# Antibody variants against a bacterial HEPN domain-containing protein

Target, a HEPN domain-containing protein (residues unprefixed): MSEELEIAKLWFQKAKNDLLNADNNLNAEKVPYDTVCFHCQQAAEKLLKAYLVGNKKPYPISHDLFLILEKILSLNNTAEKLRDALAILMPYAVEIRYPDDFFTPTEQDAKEARKAVNEILKWLENSMPEIFRAL

Starting Fv (heavy chain H:, light chain L:, each numbered sequentially): VH: QVQLVQSGAEVKKPGASVKVSCKASGYSLTDDLMNWMRQAPGQGLEWMGWILADFNFSTYADKFQGRVTFTLDTSISTAYMELSRLRSDDTAVYYCARLPHSPESDEDYWGQGTLVTVSS VL: DVVMTQSPLSLPVTLGQPASISCRSSQSLLDSDGNNMLHWYLQKPGQSPQLLIYLASNRFSGVPDRFSGSGSGTDFTLKISRVEAEDVGVYYCMQLFKTPYTFGQGTKLEIK

Predicted structure:
């Protein structure tokens, strides 16, 4: 196994932890939907970085999901189908940097964010299926 | 010792649903993929999909999309497959399985199978 | 979908003689790690499938050394150097390269 794939699988594992946090919070009696959306955005960011690392490419030091997407598109133009899912997640990267007094995600927002991560996972499963296998 | 123990045989009418359980012992359901297969009488094996517990993410074969759901209850180490709107051609033995994916991981475990019979 | 084609589908063999089963995939099963994502299973009557060979050439623990697997990319072979009575059953190849995972049609091995 290449060193790059090993590192990519570590990023993938970090994304797993973000989704575990999101899903555990979704099952809570009082659900912090902003926290769920944050972890969904974090998972997406890490999944995209895992793809770049696995393809021996640097990833930008950025929370801008579209900037990361542009790097992936230079390798694999099928990633264009992810643009809508990443647009759903983009607000939650910005939300982390600022107080959230102006925007509180609803249950529907959190479900939509979680579904957007599943779209990324589907694309990744087709584009890099080996990353889904344990180290 | 790893074991996958499935729920018992079921007889269902067309249009009903069935939920097959798969209890794991000696192994964590969150570590890897749990696969579901079926085999109609006298037929070959057919993959239905898998669930990856850590991501709460499932992939289903197209012919089952919309009728099958995989779930997991990690507190009791049990995976579930639910198939709805049953038809007579859903009569089969259903298996859960963990399969090897690398030379270093030679773990292959299958449940004993659950016969689901769909008849009028 | 990756189509898996086995041959022969029926394999009568004299006890003690060698047997060979072919499996061909519609696309390469070689992943980026250099692994051929193909398994060989034996299903004896009334039993769950039993793994014989994983990743094309690795013999599973407890499987007799008369079983061997070879091949790469799209063409794979399972060999039994000396068939024994306990080898009767249906043999399946399975690809795990790309979902949906798919099986060959099966090869029924019988002692003639």
């Amino acid at each position: 196994m290449s060193e790059e794939l090993e590192i990519a699988k570590l990023w993938f594992q970090k994304a797993k932890n973000d989704l575990l946090n999101a899903d555990n919070n979704l099952n809570a009696e009082k659900v912090p939907y902003d926290t769920v959306c944050f972890h969904c955005q974090q998972a997406a960011e890490k999944l995209l970085k895992a793809y770049l690392v696995g393809n021996k490419k640097p990833y930008p030091i950025s929370h801008d999901l579209f900037l990361i997407l542009e790097k992936i598109l230079s390798l694999n133009n099928t990633a264009e189908k992810l643009r809508d899912a990443l647009a759903i997640l983009m607000p939650y990267a910005v939300e982390i940097r600022y107080p959230d007094d102006f925007f509180t995600p609803t249950e529907q927002d959190a479900k939509e964010a979680r579904k957007a991560v599943n779209e990324i996972l589907k694309w990744l499963e087709n584009s890099m299926p080996e990353i889904f296998r344990a180290l | 010792q790893v074991q996958l123990v499935q729920s018992g045989a079921e007889v269902k009418k067309p249009g009903a649903s069935v939920k097959v359980s798969c209890k794991a012992s000696g192994y964590s359901l969150t570590d890897d993929l749990m696969n579901w297969m079926r085999q109609a009488p006298g037929q070959g094996l057919e993959w239905m999909g898998w669930i990856l517990a850590d991501f709460n993410f499932s992939t289903y074969a197209d012919k089952f999309q919309g009728r099958v759901t995989f779930t997991l209850d990690t507190s009791i180490s049990t995976a579930y497959m639910e198939l709805s709107r049953l038809r007579s051609d859903d009569t089969a033995v259903y298996y859960c399985a963990r399969l090897p994916h690398s030379p270093e991981s030679d773990e292959d475990y299958w449940g004993q199978g659950t016969l689901v019979t769909v008849s009028s | 979908d990756v189509v898996m084609t086995q041959s022969p589908l029926s394999l009568p063999v004299t006890l003690g003689q060698p047997a060979s089963i072919s499996c061909r995939s519609s696309q390469s099963l070689l992943d980026s790690d250099g692994n051929n994502m193909l398994h060989w299973y034996l299903q004896k009557p009334g039993q769950s499938p039993q793994l014989l060979i994983y990743l094309a050439s690795n013999r599973f623990s407890g499987v007799p050394d008369r079983f061997s697997g070879s091949g790469s990319g799209t063409d794979f072979t399972l060999k039994i150097s000396r068939v024994e009575a306990e080898d009767v059953g249906v043999y399946y190849c399975m690809q795990l390269f790309k979902t949906p995972y798919t099986f060959g049609q099966g090869t029924k091995l019988e002692i003639k």

Each reported effect rests on an assessment of a predicted interface, so structures and outcomes alike are computed rather than measured.

## Mutant 1

Q: What does L:D33Y/L:K98H do to the starting sequence?

A: Predicted affinity decreases sharply. In the parent sequence, L:D33 in CDR-L1 rests against M1, while L:K98 in CDR-L3 has no steady partner. The mutant cannot be placed reliably on the target, so its contacts offer no explanation.

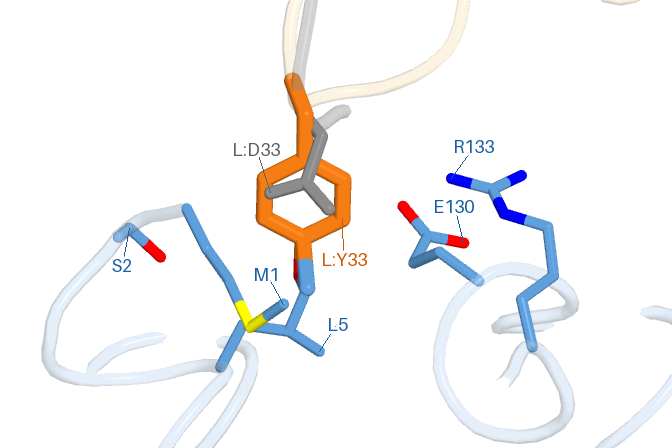
L:D33Y near M1, S2 and E130, with the old side chain gray, the new one orange and target residues blue. Each close-up shows one of several predicted models, with close polar atoms joined by dashes; a bond that most other predictions lack is treated as absent in the text.

## Mutant 2

Q: How does H:N56R/H:F57Y, in CDR-H2, fare?

A: Predicted affinity increases, and this becomes the parent sequence. H:R56 keeps the backbone hydrogen bond to R114 and reaches D23. H:Y57 still lies against L121 and F132, but adds hydrogen bonds to E125 and the K122 backbone. H:T59 also bonds to E125, although H:F55 loses its contacts with F12 and R114. Tyrosine plausibly suits this hydrophobic patch with a polar rim, but neither replacement is tested alone.

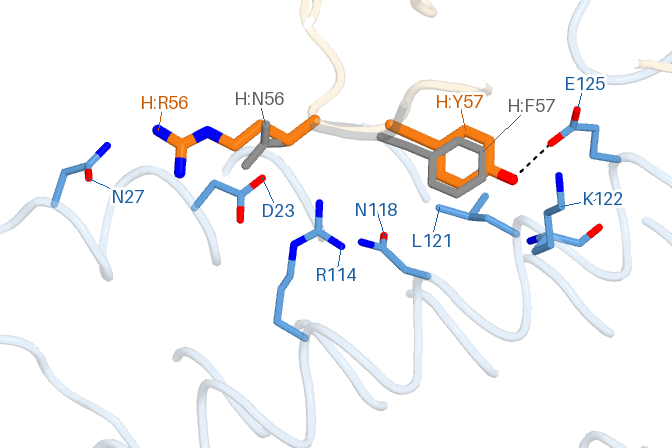
H:F57Y and H:N56R with D23, R114, L121, K122 and E125.

## Mutant 3

Q: What follows from H:D54E/L:D33F?

A: The mutant is expected to be a weaker binder. H:D54 only grazes K16, whereas the longer glutamate forms a salt bridge with it. L:F33 turns a marginal contact into packing against M1, L5, K9 and E130. Elsewhere, H:F55 regains F12 and R114, while H:R56 loses its R114 bond and H:D32 its packing on A134. These mixed changes do not clearly explain the decline.

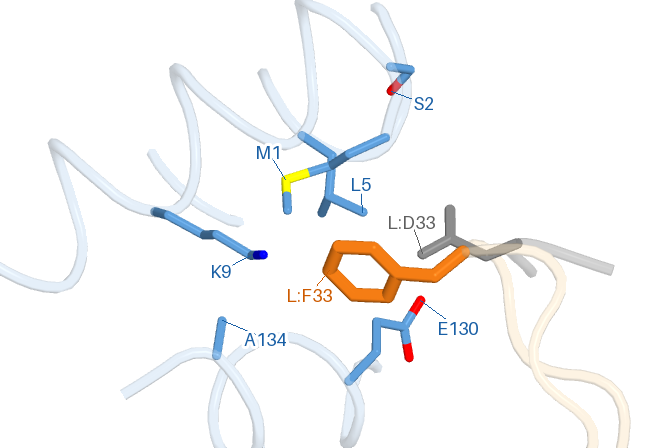
L:D33F among M1, L5, K9 and E130.

## Mutant 4

Q: What is the effect of H:A53T/L:L96K/L:F97R?

A: Predicted affinity decreases. L:K96 lacks the leucine's backbone hydrogen bond to R133, L:R97 remains peripheral, and H:T53 gives up a faint contact with K16. H:L52 also slips off F12. Two new positive charges in CDR-L3 may be unwelcome so close to R133.

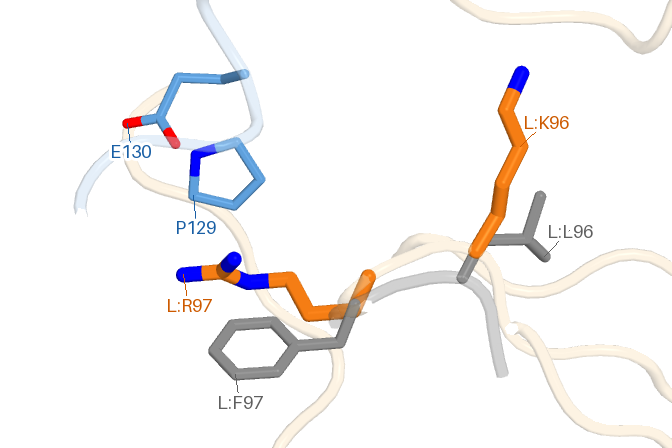
L:F97R and L:L96K beside P129 and E130.

## Mutant 5

Q: How does H:Y57L/L:D33V compare with the parent sequence?

A: It is expected to be a much weaker binder, and no dependable complex emerges. Leucine cannot supply the tyrosine's side-chain hydrogen bonding around K122 and E125. That may matter more than altering the light contact of L:D33 with the target's N-terminus, though the two effects are not separated.

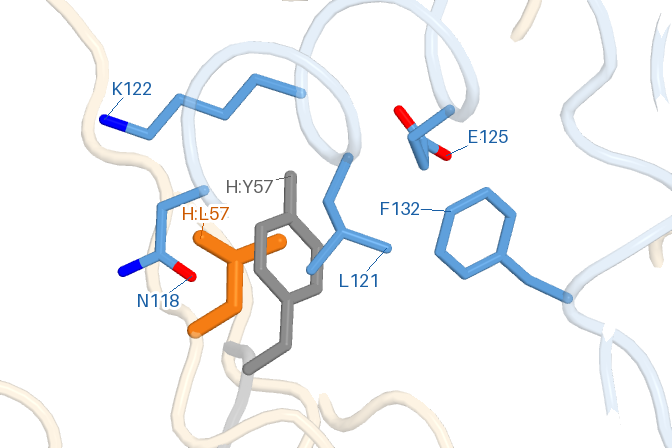
H:Y57L with L121, K122, E125 and F132.

## Mutant 6

Q: What happens with H:D32E/H:L52P?

A: Predicted affinity decreases greatly, leaving the binding mode uncertain. In the parent sequence, H:D32 in CDR-H1 touches A134, and H:L52 sits against F12 and F132. Proline restricts the backbone and could distort CDR-H2.

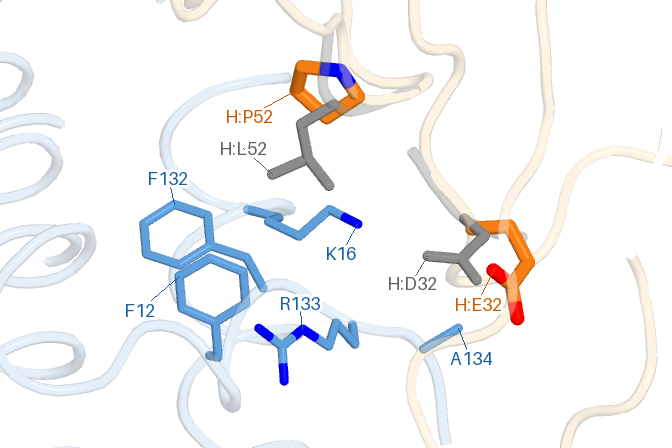
H:L52P and H:D32E laid onto the parent sequence's pose, near F12, F132 and A134.

## Mutant 7

Q: What comes of H:L33W/H:R56K?

A: A far weaker binder is expected, with no trustworthy placement. H:L33 only brushes F132, and the bulkier tryptophan may not fit in CDR-H1. Lysine retains the charge of H:R56 but may not reproduce its contacts with D23 and R114.

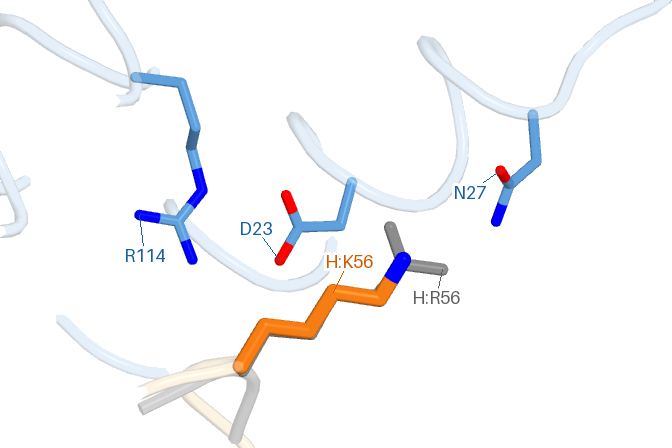
H:R56K near D23, N27 and R114.

## Mutant 8

Q: How does the design respond to L:D33M/L:F97P?

A: Predicted affinity decreases steeply. L:M33 stays marginal, like the aspartate, and L:P97 settles against P129, which the phenylalanine merely skims. However, the L:D31 salt bridge to R133 and the H:R56 backbone bond to R114 both disappear. These indirect losses may account for the result.

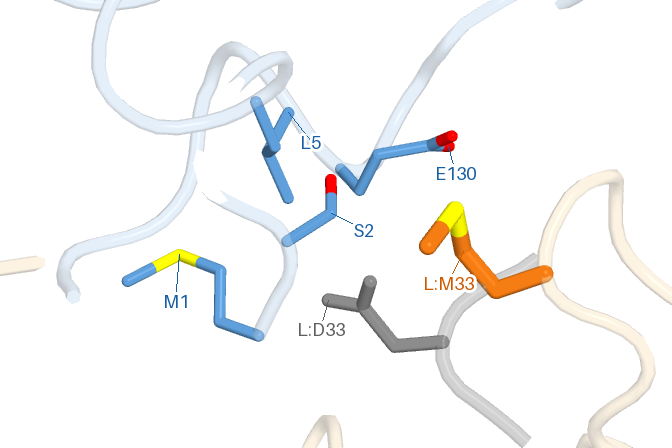
L:D33M beside M1, S2, L5 and E130.

## Mutant 9

Q: What does H:D54A/H:R56N/L:F97Q change?

A: This mutant is expected to be a stronger binder and becomes the parent sequence. H:A54 packs against K16, which the aspartate hardly reaches, and L:Q97 gains a backbone hydrogen bond to R133. The restored H:N56 loosens contact with D23 and R114, while H:F55 recovers its F12 packing and R114 bond. The gains seem to outweigh the losses, but no single replacement can take the credit.

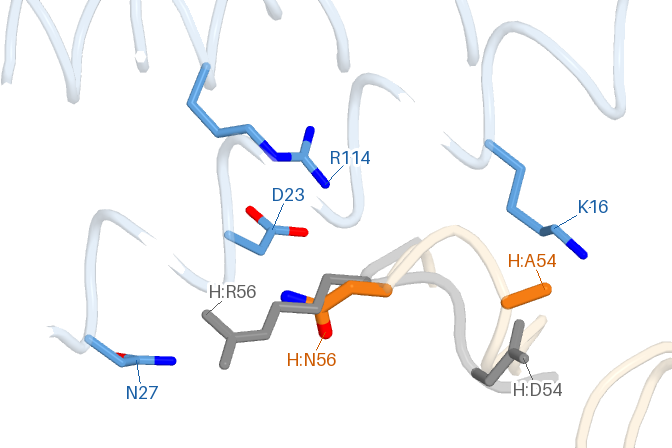
H:R56N and H:D54A with K16, D23 and R114.

## Mutant 10

Q: What is predicted for H:F55Y/H:Y57H/L:S32K?

A: Predicted affinity decreases sharply, and the complex is unresolved. Three contact sites change together: H:F55 against F12, K16, L19 and L121; H:Y57 against L121 and F132; and L:S32, hydrogen-bonded to E130. Histidine may lack tyrosine's reach, and lysine may be too long to replace serine.

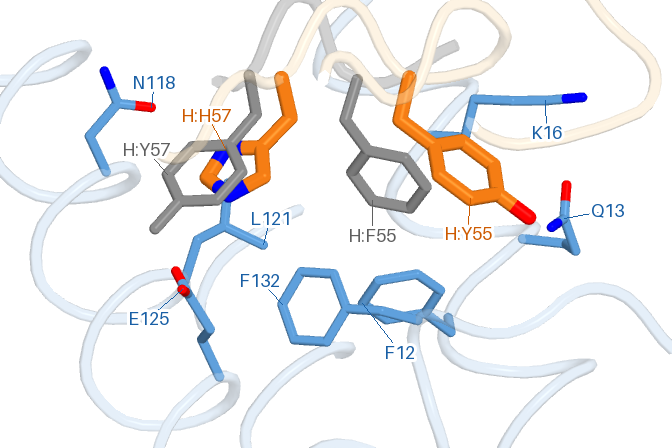
H:F55Y and H:Y57H laid onto the parent sequence's pose, near F12, K16, L121 and E125.

## Mutant 11

Q: How does H:L52W/H:Y57E/L:D33I perform?

A: It is expected to be a much weaker binder, without a reliable bound structure. Glutamate would remove the ring covering L121 and F132 and bring negative charge near E125. Tryptophan may crowd F12, where H:L52 rests. Isoleucine has no polar side chain to mimic L:D33, which now bonds to the S2 backbone.

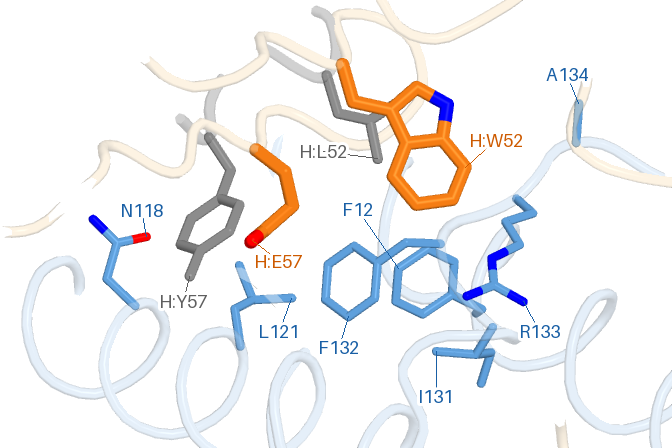
H:Y57E and H:L52W laid onto the parent sequence's pose, near F12, L121 and F132.

## Mutant 12

Q: What does H:P100L/H:H101Y do in CDR-H3?

A: Predicted affinity decreases. Neither H:P100 nor H:L100 steadily touches the target, and H:Y101 leans on R133 as the histidine does. The contacts leave the difference unexplained.

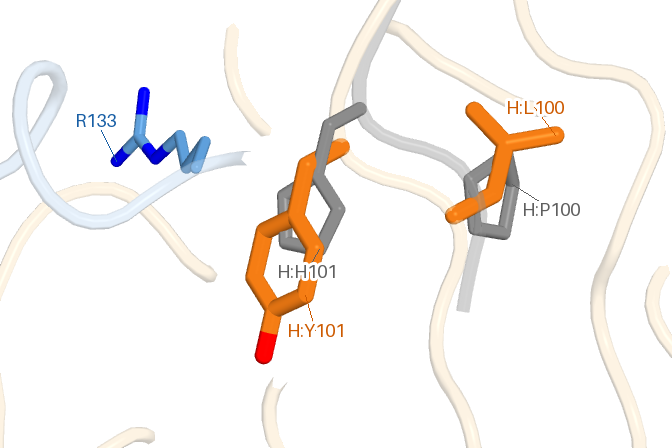
H:H101Y and H:P100L with R133.

## Mutant 13

Q: Where does H:D32E/H:F55Y lead?

A: Predicted affinity increases, and both replacements enter the parent sequence. H:E32 only skims A134, as the aspartate does. H:Y55 gives up packing on L121 but keeps F12, K16, L19 and the R114 bond, adding a hydrogen bond to the F12 backbone. H:N56 now bonds to D23 and R114. These polar contacts plausibly help. The failures of mutants 6 and 10, which each include one of these replacements, therefore probably reflect their other changes or context.

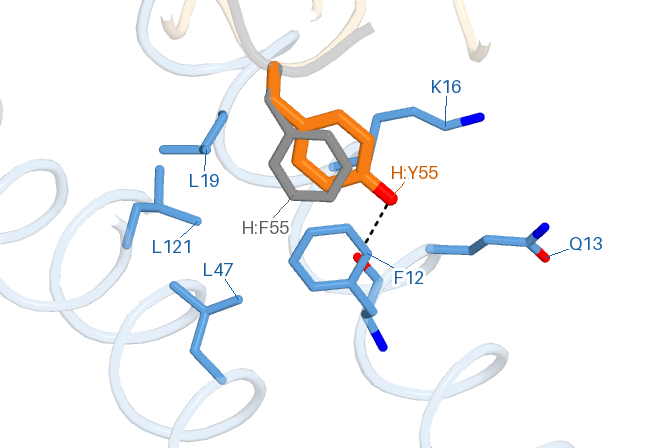
H:F55Y among F12, K16, L19 and L121.

## Mutant 14

Q: What results from H:L52M/H:H101E?

A: A far weaker binder is expected. H:M52 extends the leucine's F12 contact to K16 and F132, while H:E101 stays against R133 and adds a bond to the A134 backbone. Nothing in these contacts explains the drop.

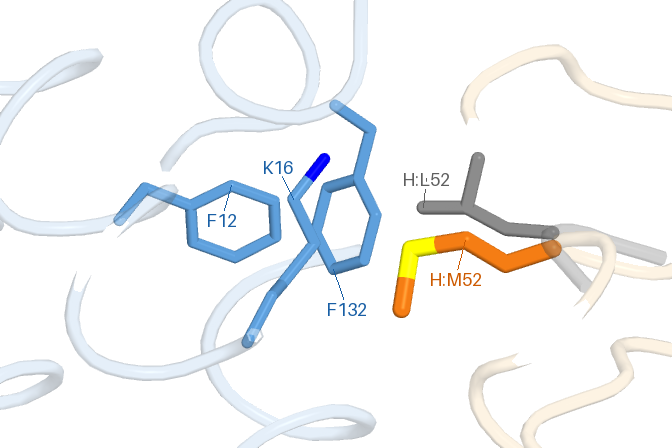
H:L52M with F12, K16 and F132.

## Mutant 15

Q: How does H:L33R/H:Y55F/L:Q97L turn out?

A: Predicted affinity decreases greatly, and no convincing arrangement is found. Phenylalanine removes the hydroxyl available to the F12 backbone, arginine brings charge near hydrophobic F132, and leucine may disturb the backbone bond between L:Q97 and R133. Earlier parent sequences tolerate H:F55, so that reversal alone seems an unlikely cause.

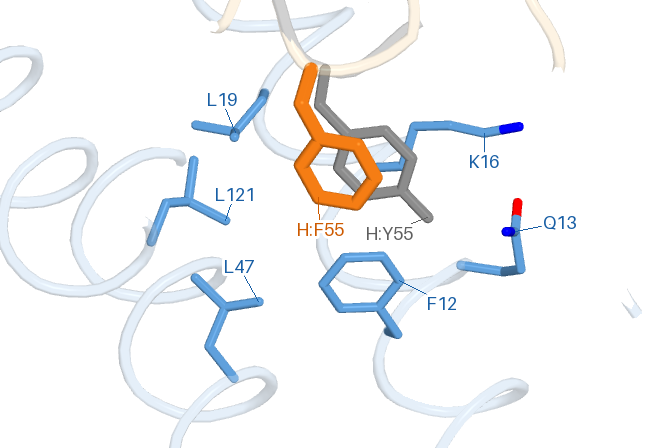
H:Y55F near F12, K16, L19 and L121.

## What the predictions favor

The best design is mutant 13: VH: QVQLVQSGAEVKKPGASVKVSCKASGYSLTDELMNWMRQAPGQGLEWMGWILAAYNYSTYADKFQGRVTFTLDTSISTAYMELSRLRSDDTAVYYCARLPHSPESDEDYWGQGTLVTVSS VL: DVVMTQSPLSLPVTLGQPASISCRSSQSLLDSDGNNMLHWYLQKPGQSPQLLIYLASNRFSGVPDRFSGSGSGTDFTLKISRVEAEDVGVYYCMQLQKTPYTFGQGTKLEIK

It carries H:D32E/H:D54A/H:F55Y/H:F57Y/L:F97Q, has a confidently modelled interface, and is expected to be a much stronger binder than the start.

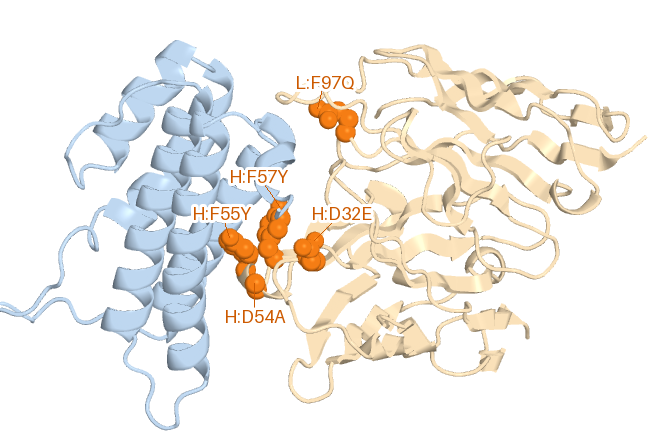
The final complex, with the target pale blue, the binder pale orange and side chains that differ from the start as orange spheres.

The predictions favor a CDR-H2 that combines aromatic packing with hydrogen bonding. H:Y55 covers F12, K16 and L19, H:Y57 covers L121 and F132, and both bond to nearby polar groups. H:W50 and H:L52 add hydrophobic support, with small H:A54 against K16. Around them, acidic H:D31 pairs with K16, polar H:N56 with D23, and the hydroxyl-bearing H:T59 and L:T99 with E125.

R133 is the other focus, held by acidic L:D31, packing from H:H101 and L:M37, and backbone bonds from L:L96 and L:Q97. Short, polar L:S32 and L:D33 secure E130 and the target's N-terminus.

Because all replacements are tested in combination, what to avoid is less certain. The predictions disfavor mutants that replace H:Y57, H:L52, H:L33, H:H101 or L:D33, or that put positive charge at L:96 and L:97 or proline at L:97. Extra contacts alone do not ensure higher predicted affinity.